# Design review of a nanobody against an Rrf2 family regulator

The target was an Rrf2 family transcriptional regulator from Ferruginibacter sp.

Target sequence: MISKACQYAIRAVIFLASKADDKIKLNVKQIAKEIDAPEAFTAKTLQLLNKHKIITSLKGPYGGFFIEDYQMDTPIIDIVNAIDGLQIFTACGLGLKQCFAAHPCAFHDIYTVLRNSLQKAFEKTTIRKLAKKIENGTHFLSGIQTKKK

Starting nanobody, numbered sequentially along the chain: QVQLVESGGGSVQAGGSLRLSCAASGKTHTIRAMGWFRQAPGKEREGVAALGTLTGNTYYADSVKGRFTVSLDNAKNTVYLQMNSLKPEDTALYYCAASRIYPDDELSPSEYDYWGQGTQVTVSA

In silico complex, binder last:
Amino acid sequence: MISKACQYAIRAVIFLASKADDKIKLNVKQIAKEIDAPEAFTAKTLQLLNKHKIITSLKGPYGGFFIEDYQMDTPIIDIVNAIDGLQIFTACGLGLKQCFAAHPCAFHDIYTVLRNSLQKAFEKTTIRKLAKKIENGTHFLSGIQTKKK
Amino acid sequence: QVQLVESGGGSVQAGGSLRLSCAASGKTHTIRAMGWFRQAPGKEREGVAALGTLTGNTYYADSVKGRFTVSLDNAKNTVYLQMNSLKPEDTALYYCAASRIYPDDELSPSEYDYWGQGTQVTVSA
């Protein structure tokens, strides 16, 4: 499973992406409120995302965090890698220290198919695709959706 | 947004070695795979060797396994193709390519967005 830190990171990125139309820059307080996370935690997460060029920051009183258009095409696996690394895609389903084709655990064949499918989904799902689903009102980042437009 | 420049081509005798280089510039952090492709006269462009930038996994055509090695120098944004034990059949125009996506088939030309101009490799008997 992806970590809570990664879940918050994805929610923050998608929130920023939903505001890209107006070129709005958001500060840590605004983002933390939207994703329902502590400000200190949110600040660390945003700096890590900025370090990996998943999002962009601008310093100063008119600055903040935002997503450039080229960043909208980032696959969500890149966010997972920046926050958690890729262990979710290499770990054994039974928690064995080594589980590979030459020494398969009892679960290896089934788990490998599912894990590879998960990896493919994360590689093909972009920030842009997720932001469109939220803008259309068909999917949600939170429990109760305020309609956009 | 990404420019690719190949170098290192030339002529060698069978059994010889060559090392190709491909320097990437521009928005290189958006590159998710890099690879080498070749086209011999009268043949279609084919994948030779590639690597994914996320995991560093490498992929090779069966015809070059054990002879060619692809590698990446992240500090220089440069991918290399070390070609050993060259055969006349390796004679071709070699292209560097980069993809913005994680390919399903790393050796398929159709999955690559950016291409270099190519560098000629000629292997004499």

All structures and binding effects described here were computed, and none was measured.

## The CDR1 and CDR2 contacts

Round 1 made the replacements K27L, T30D, R32G and P103T in the starting nanobody, and computed binding went down sharply. Binder Lys27 and Thr30 had rested against target Tyr70, while binder Arg32 lay on target Pro75 and formed a salt bridge with target Asp78. The variant could not be placed reliably. Losing the arginine was a plausible cause, though the replacements were not separated.

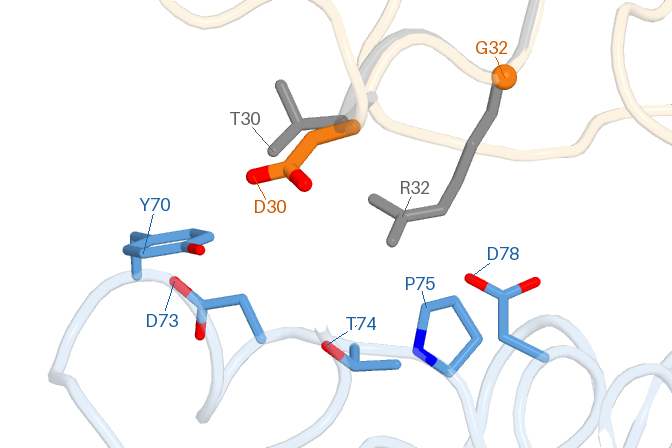
T30D and R32G laid onto the starting pose near target Tyr70, Pro75 and Asp78, with old side chains gray, new ones orange and target residues blue. In every panel, a dashed line is a polar contact in that particular model; the text goes by what most predictions agree on, which may be fewer bonds.

Round 2 tried G52K and T53V, and computed binding went up. Binder Gly52 had made no stable contact, whereas Lys52 lay against target Glu123 and formed a salt bridge with it, despite the like charge of target Lys120 nearby. Binder position 53 stayed out of contact, so the lysine was the likelier contributor. Elsewhere, binder Asn57 gained a hydrogen bond to target Gln119, while the binder lost the packing of Lys27 on target Tyr70, the hydrogen bond from Tyr102 to target Asp78 and the salt bridge from Asp104 to target Lys120. This variant became the parent sequence, the best design so far.

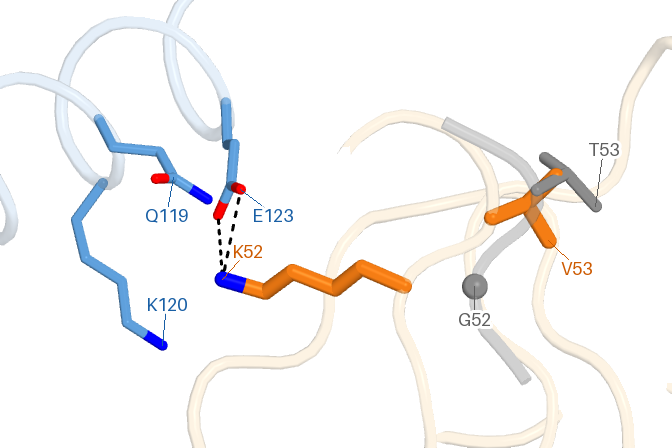
G52K and T53V beside target Gln119, Lys120 and Glu123.

With R32I and D104Q in round 3, computed binding went far down. Binder Arg32 and Asp104 had formed salt bridges with target Asp78 and Lys124, respectively. Neutral side chains could preserve neither charge pair, which may explain why no dependable pose emerged.

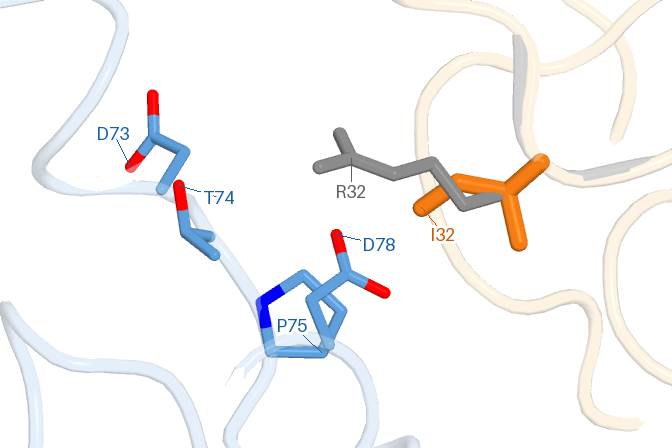
R32I laid onto the parent pose near target Pro75 and Asp78.

Round 4 combined H29M, K52H, L54W and D104Y, sending computed binding steeply down. In the parent sequence, His29 touched target Tyr70, and Leu54 nestled against target Ile77, Asn81 and Leu86. The variant's placement was uncertain, but tryptophan may have crowded that patch, and the salt bridges from binder positions 52 and 104 were probably lost.

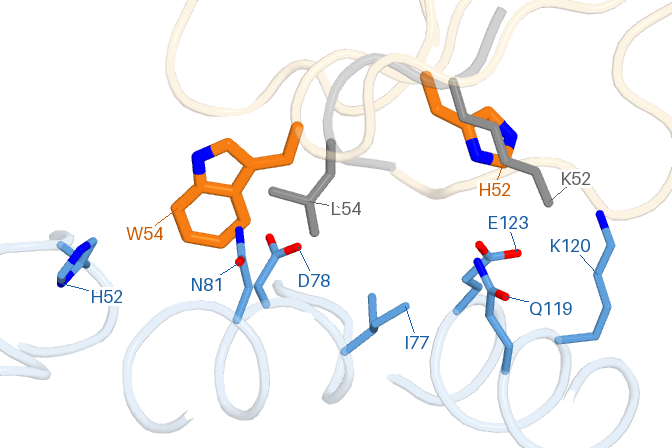
L54W and K52H with target Ile77, Asn81, Gln119 and Glu123.

Round 5 tested G56R alone, and computed binding went up. Neither glycine nor arginine at this CDR2 position held a stable contact with the target, so the contacts did not explain the gain. Arg56 entered the parent sequence.

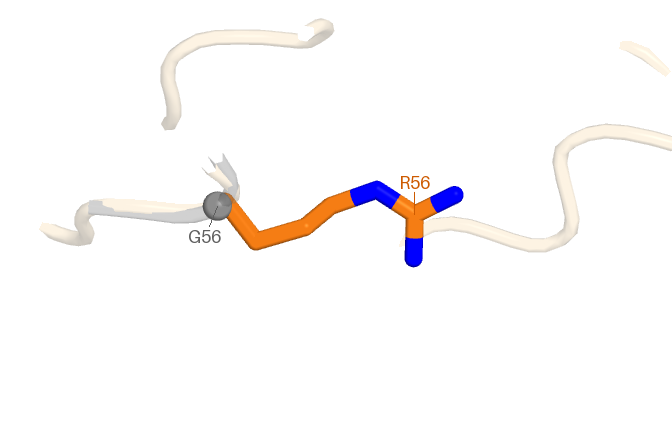
G56R, with no target residue close enough to draw.

## The aromatic contacts and their neighboring loop positions

Round 6 introduced H29F, T55D, Y102E and D104E, and computed binding went down a long way. Binder Tyr102 had lain across target Pro75, Ile77 and Glu123, with a backbone hydrogen bond to target Lys124, and binder Thr55 had hydrogen-bonded to target Gln119. No reliable pose was found. Trading the ring for a negative charge beside target Glu123 was a likely liability, although it was not tested alone.

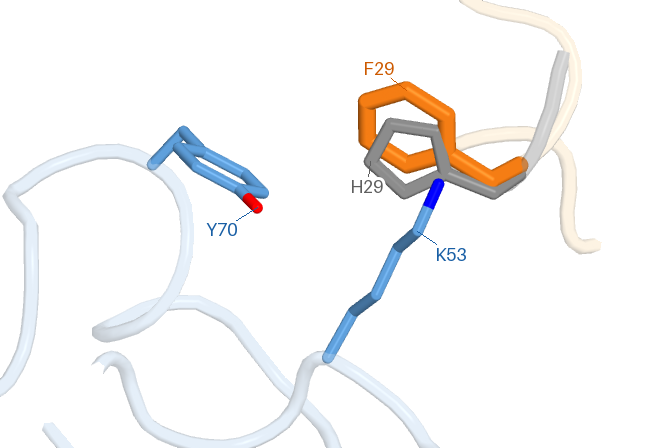
H29F laid onto the parent pose beside target Lys53 and Tyr70.

In round 7, A33V, R56G, S99A and S108A together moved computed binding up. None of these positions steadily touched the target before or after. However, binder Arg100 gained a salt bridge with target Asp73, and binder Ile101 settled against the same residue. The replacements may have adjusted how CDR3 sat, but no single one could be credited. All four were carried forward, returning position 56 to glycine.

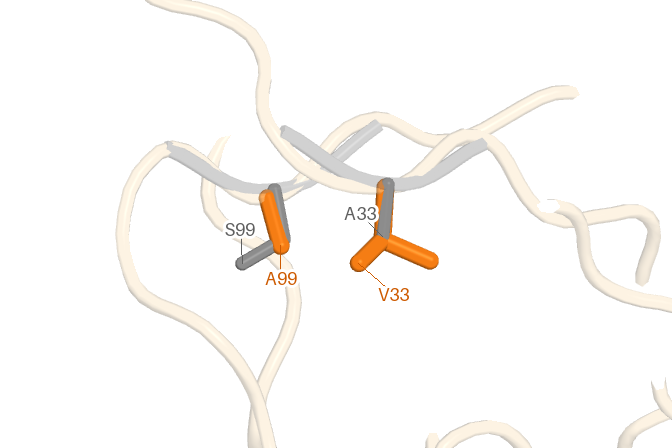
A33V and S99A, with no target residue near enough to show.

Computed binding went down in round 8, which made H29F, V53T, N57D and A99S.

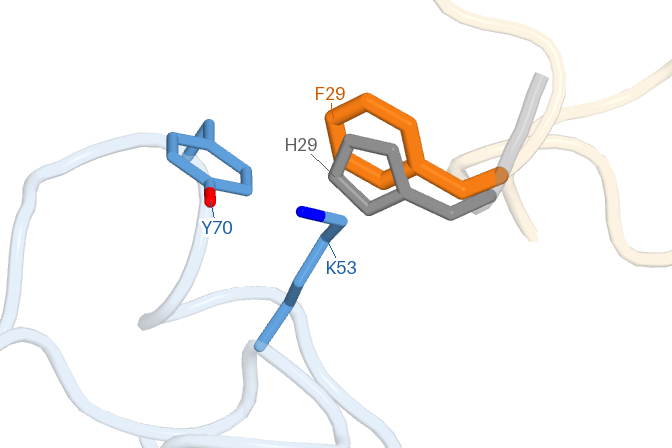
H29F beside target Lys53 and Tyr70.

Round 9 brought in H29Y, R100Y, Y102K and D104M, and computed binding went down heavily. The replacements removed the binder charges that had paired with target Asp73 and Lys124, along with the ring that had covered target Pro75 and Ile77. Stripping so much from CDR3 probably explained why the variant had no trustworthy pose.

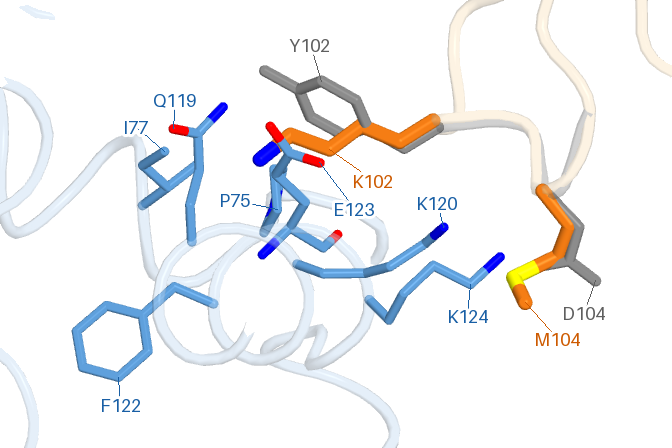
Y102K and D104M laid onto the parent pose near target Pro75, Ile77, Glu123 and Lys124.

## Around target Asp78 and Glu123

Round 10 made the single replacement R32V, and computed binding went down. Binder Arg32 had reached across target Pro75 to pair with target Asp78, whereas valine made no lasting contact. This isolated change suggested that the position needed reach, positive charge or both.

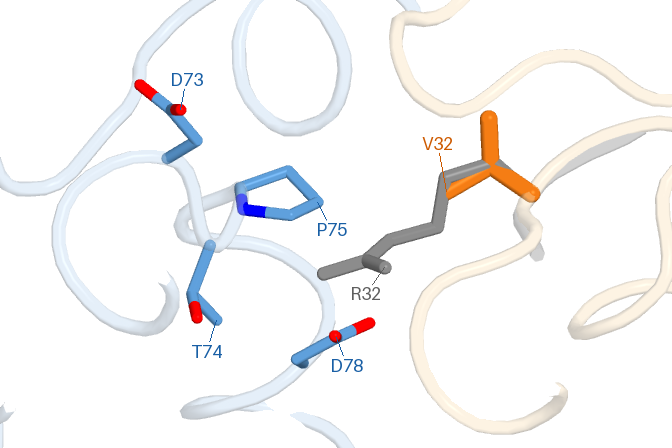
R32V near target Pro75 and Asp78.

After K27I and K52I in round 11, computed binding went down markedly. Binder Lys27 had only grazed target Tyr70, so it had little contact to lose. Binder Ile52, however, gave up both the packing and the salt bridge with target Glu123, and the hydrogen bonds from binder Thr55 and Asn57 to target Gln119 also disappeared. Together with round 2, this suggested that Lys52 helped hold CDR2 against the target helix.

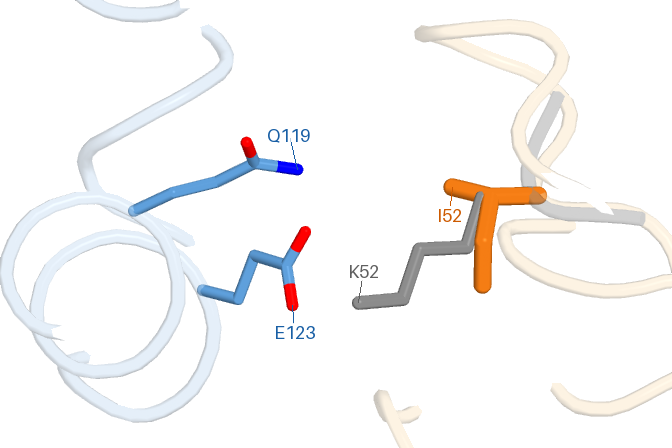
K52I beside target Gln119 and Glu123.

Round 12 paired R32K with L54F, and computed binding went far down. The variant could not be positioned with confidence, although it retained a positive charge and a hydrophobic side chain. Lysine may not have reproduced arginine's geometry at target Pro75 and Asp78, or phenylalanine may have been too bulky for the leucine's site at target Ile77, Asn81 and Leu86.

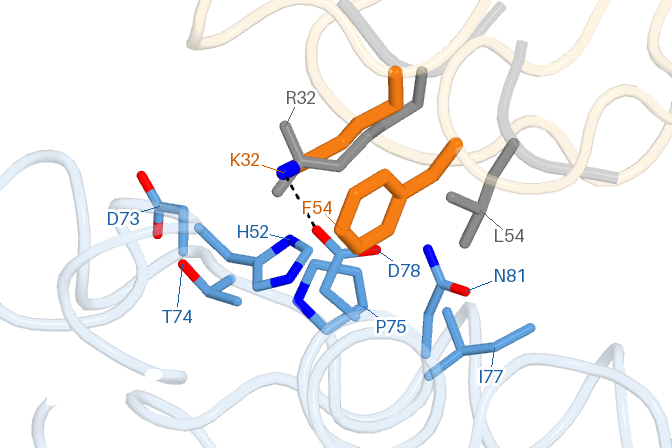
L54F and R32K with target Pro75, Ile77, Asp78 and Asn81.

## CDR2 and the patch at target Ile77, Asn81 and Leu86

Round 13 applied G56R to the current parent sequence, and computed binding stayed about level. Again, neither residue engaged the target. The gain of round 5 therefore seemed to depend on the surrounding sequence, and binder Gly56 was kept.

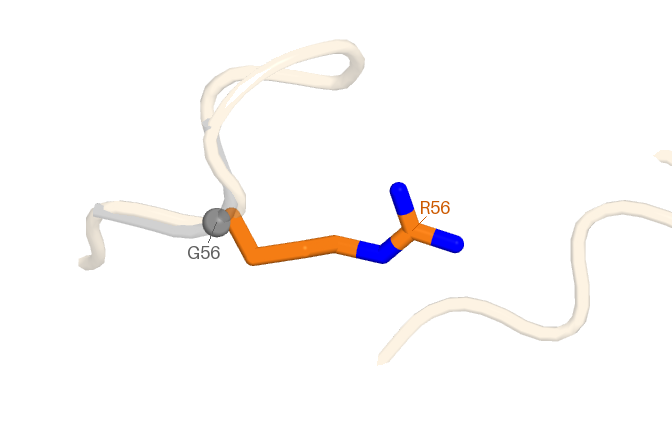
G56R, with no target residue within drawing distance.

Round 14 tried L54S and P103R, which took computed binding down sharply. Binder Leu54 had fitted against target Ile77, Asn81 and Leu86, but serine only brushed target Asp78, Asn81 and Leu86, probably being too small and polar to fill the site. Binder Arg103 lost the proline's faint contact with target Lys124. The binder also lost His29 packing on target Tyr70, the Thr55 hydrogen bond to target Gln119 and Ile101 packing on target Asp73.

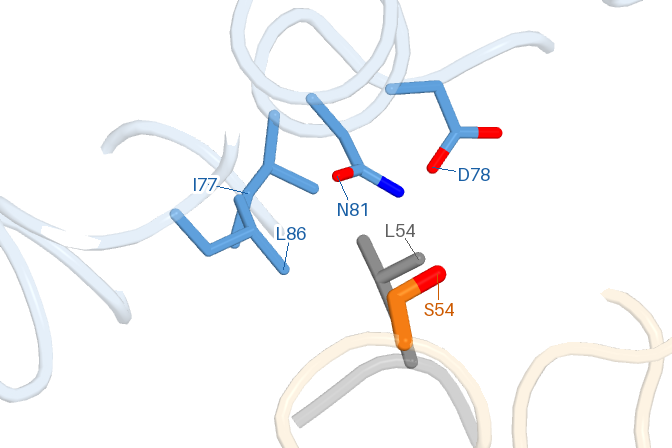
L54S with target Ile77, Asp78, Asn81 and Leu86.

Round 15 combined L54Y, N57Q, R100K and D104T, and computed binding went down by a wide margin. Binder Tyr54 merely skimmed target Asn81 and Leu86, while binder Gln57 kept the hydrogen bond to target Gln119. Binder Lys100 did not maintain the salt bridge with target Asp73, and binder Thr104 exchanged the bridge to target Lys124 for a backbone hydrogen bond to target Lys120. Binder Thr55 gained packing on target Leu86, but several CDR1 contacts were lost and binder Glu106 approached the like-charged target Glu123. The damage was probably shared among several changes.

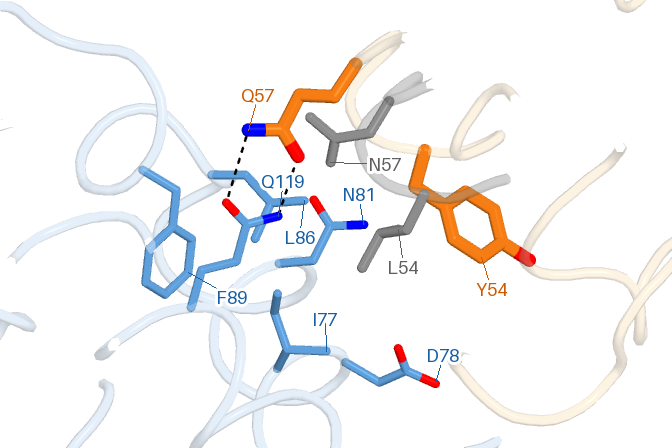
L54Y and N57Q with target Ile77, Asn81, Leu86 and Gln119.

## The whole interface

The best design was the parent sequence from round 7, carrying A33V, G52K, T53V, S99A and S108A. Its computed binding was far above that of the starting nanobody, and its interface was predicted with confidence.

Final sequence: QVQLVESGGGSVQAGGSLRLSCAASGKTHTIRVMGWFRQAPGKEREGVAALKVLTGNTYYADSVKGRFTVSLDNAKNTVYLQMNSLKPEDTALYYCAAARIYPDDELAPSEYDYWGQGTQVTVSA

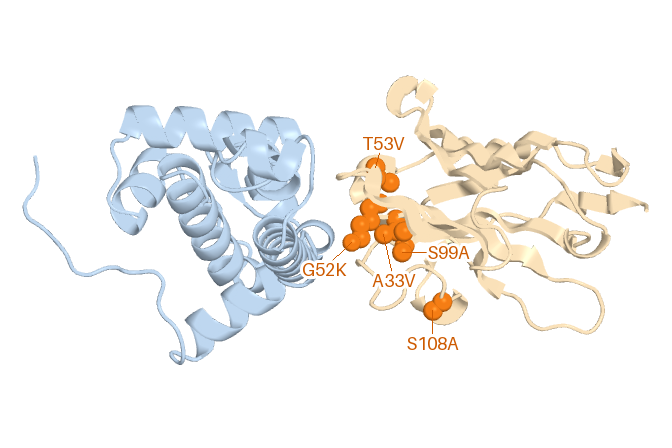
The final complex, with the target pale blue, the binder pale orange and side chains that differ from the start as orange spheres.

The predictions favored a binder that matched the target's charges: Arg32 for target Asp78, Lys52 for target Glu123, Arg100 for target Asp73 and Asp104 for target Lys124. They also favored a medium-sized aliphatic Leu54 and an aromatic Tyr102 on the binder, both meeting target Ile77. Binder His29 and Thr30 lay against target Tyr70, and the neutral, polar binder residues Thr55 and Asn57 hydrogen-bonded to target Gln119.

The predictions disfavored removing those charges, substituting lysine for either arginine, putting a ring or a serine at binder position 54, and adding acidic residues near target Glu123. The round 8 variant, for example, placed binder Asp57 close to that glutamate while keeping its hydrogen bond to target Gln119; its Phe29 still packed but lost histidine's hydrogen bond to target Tyr70, and its CDR3 let go of target Asp73. Among the unfavorable replacements, only R32V was tested alone, so the other preferences were inferred from combinations.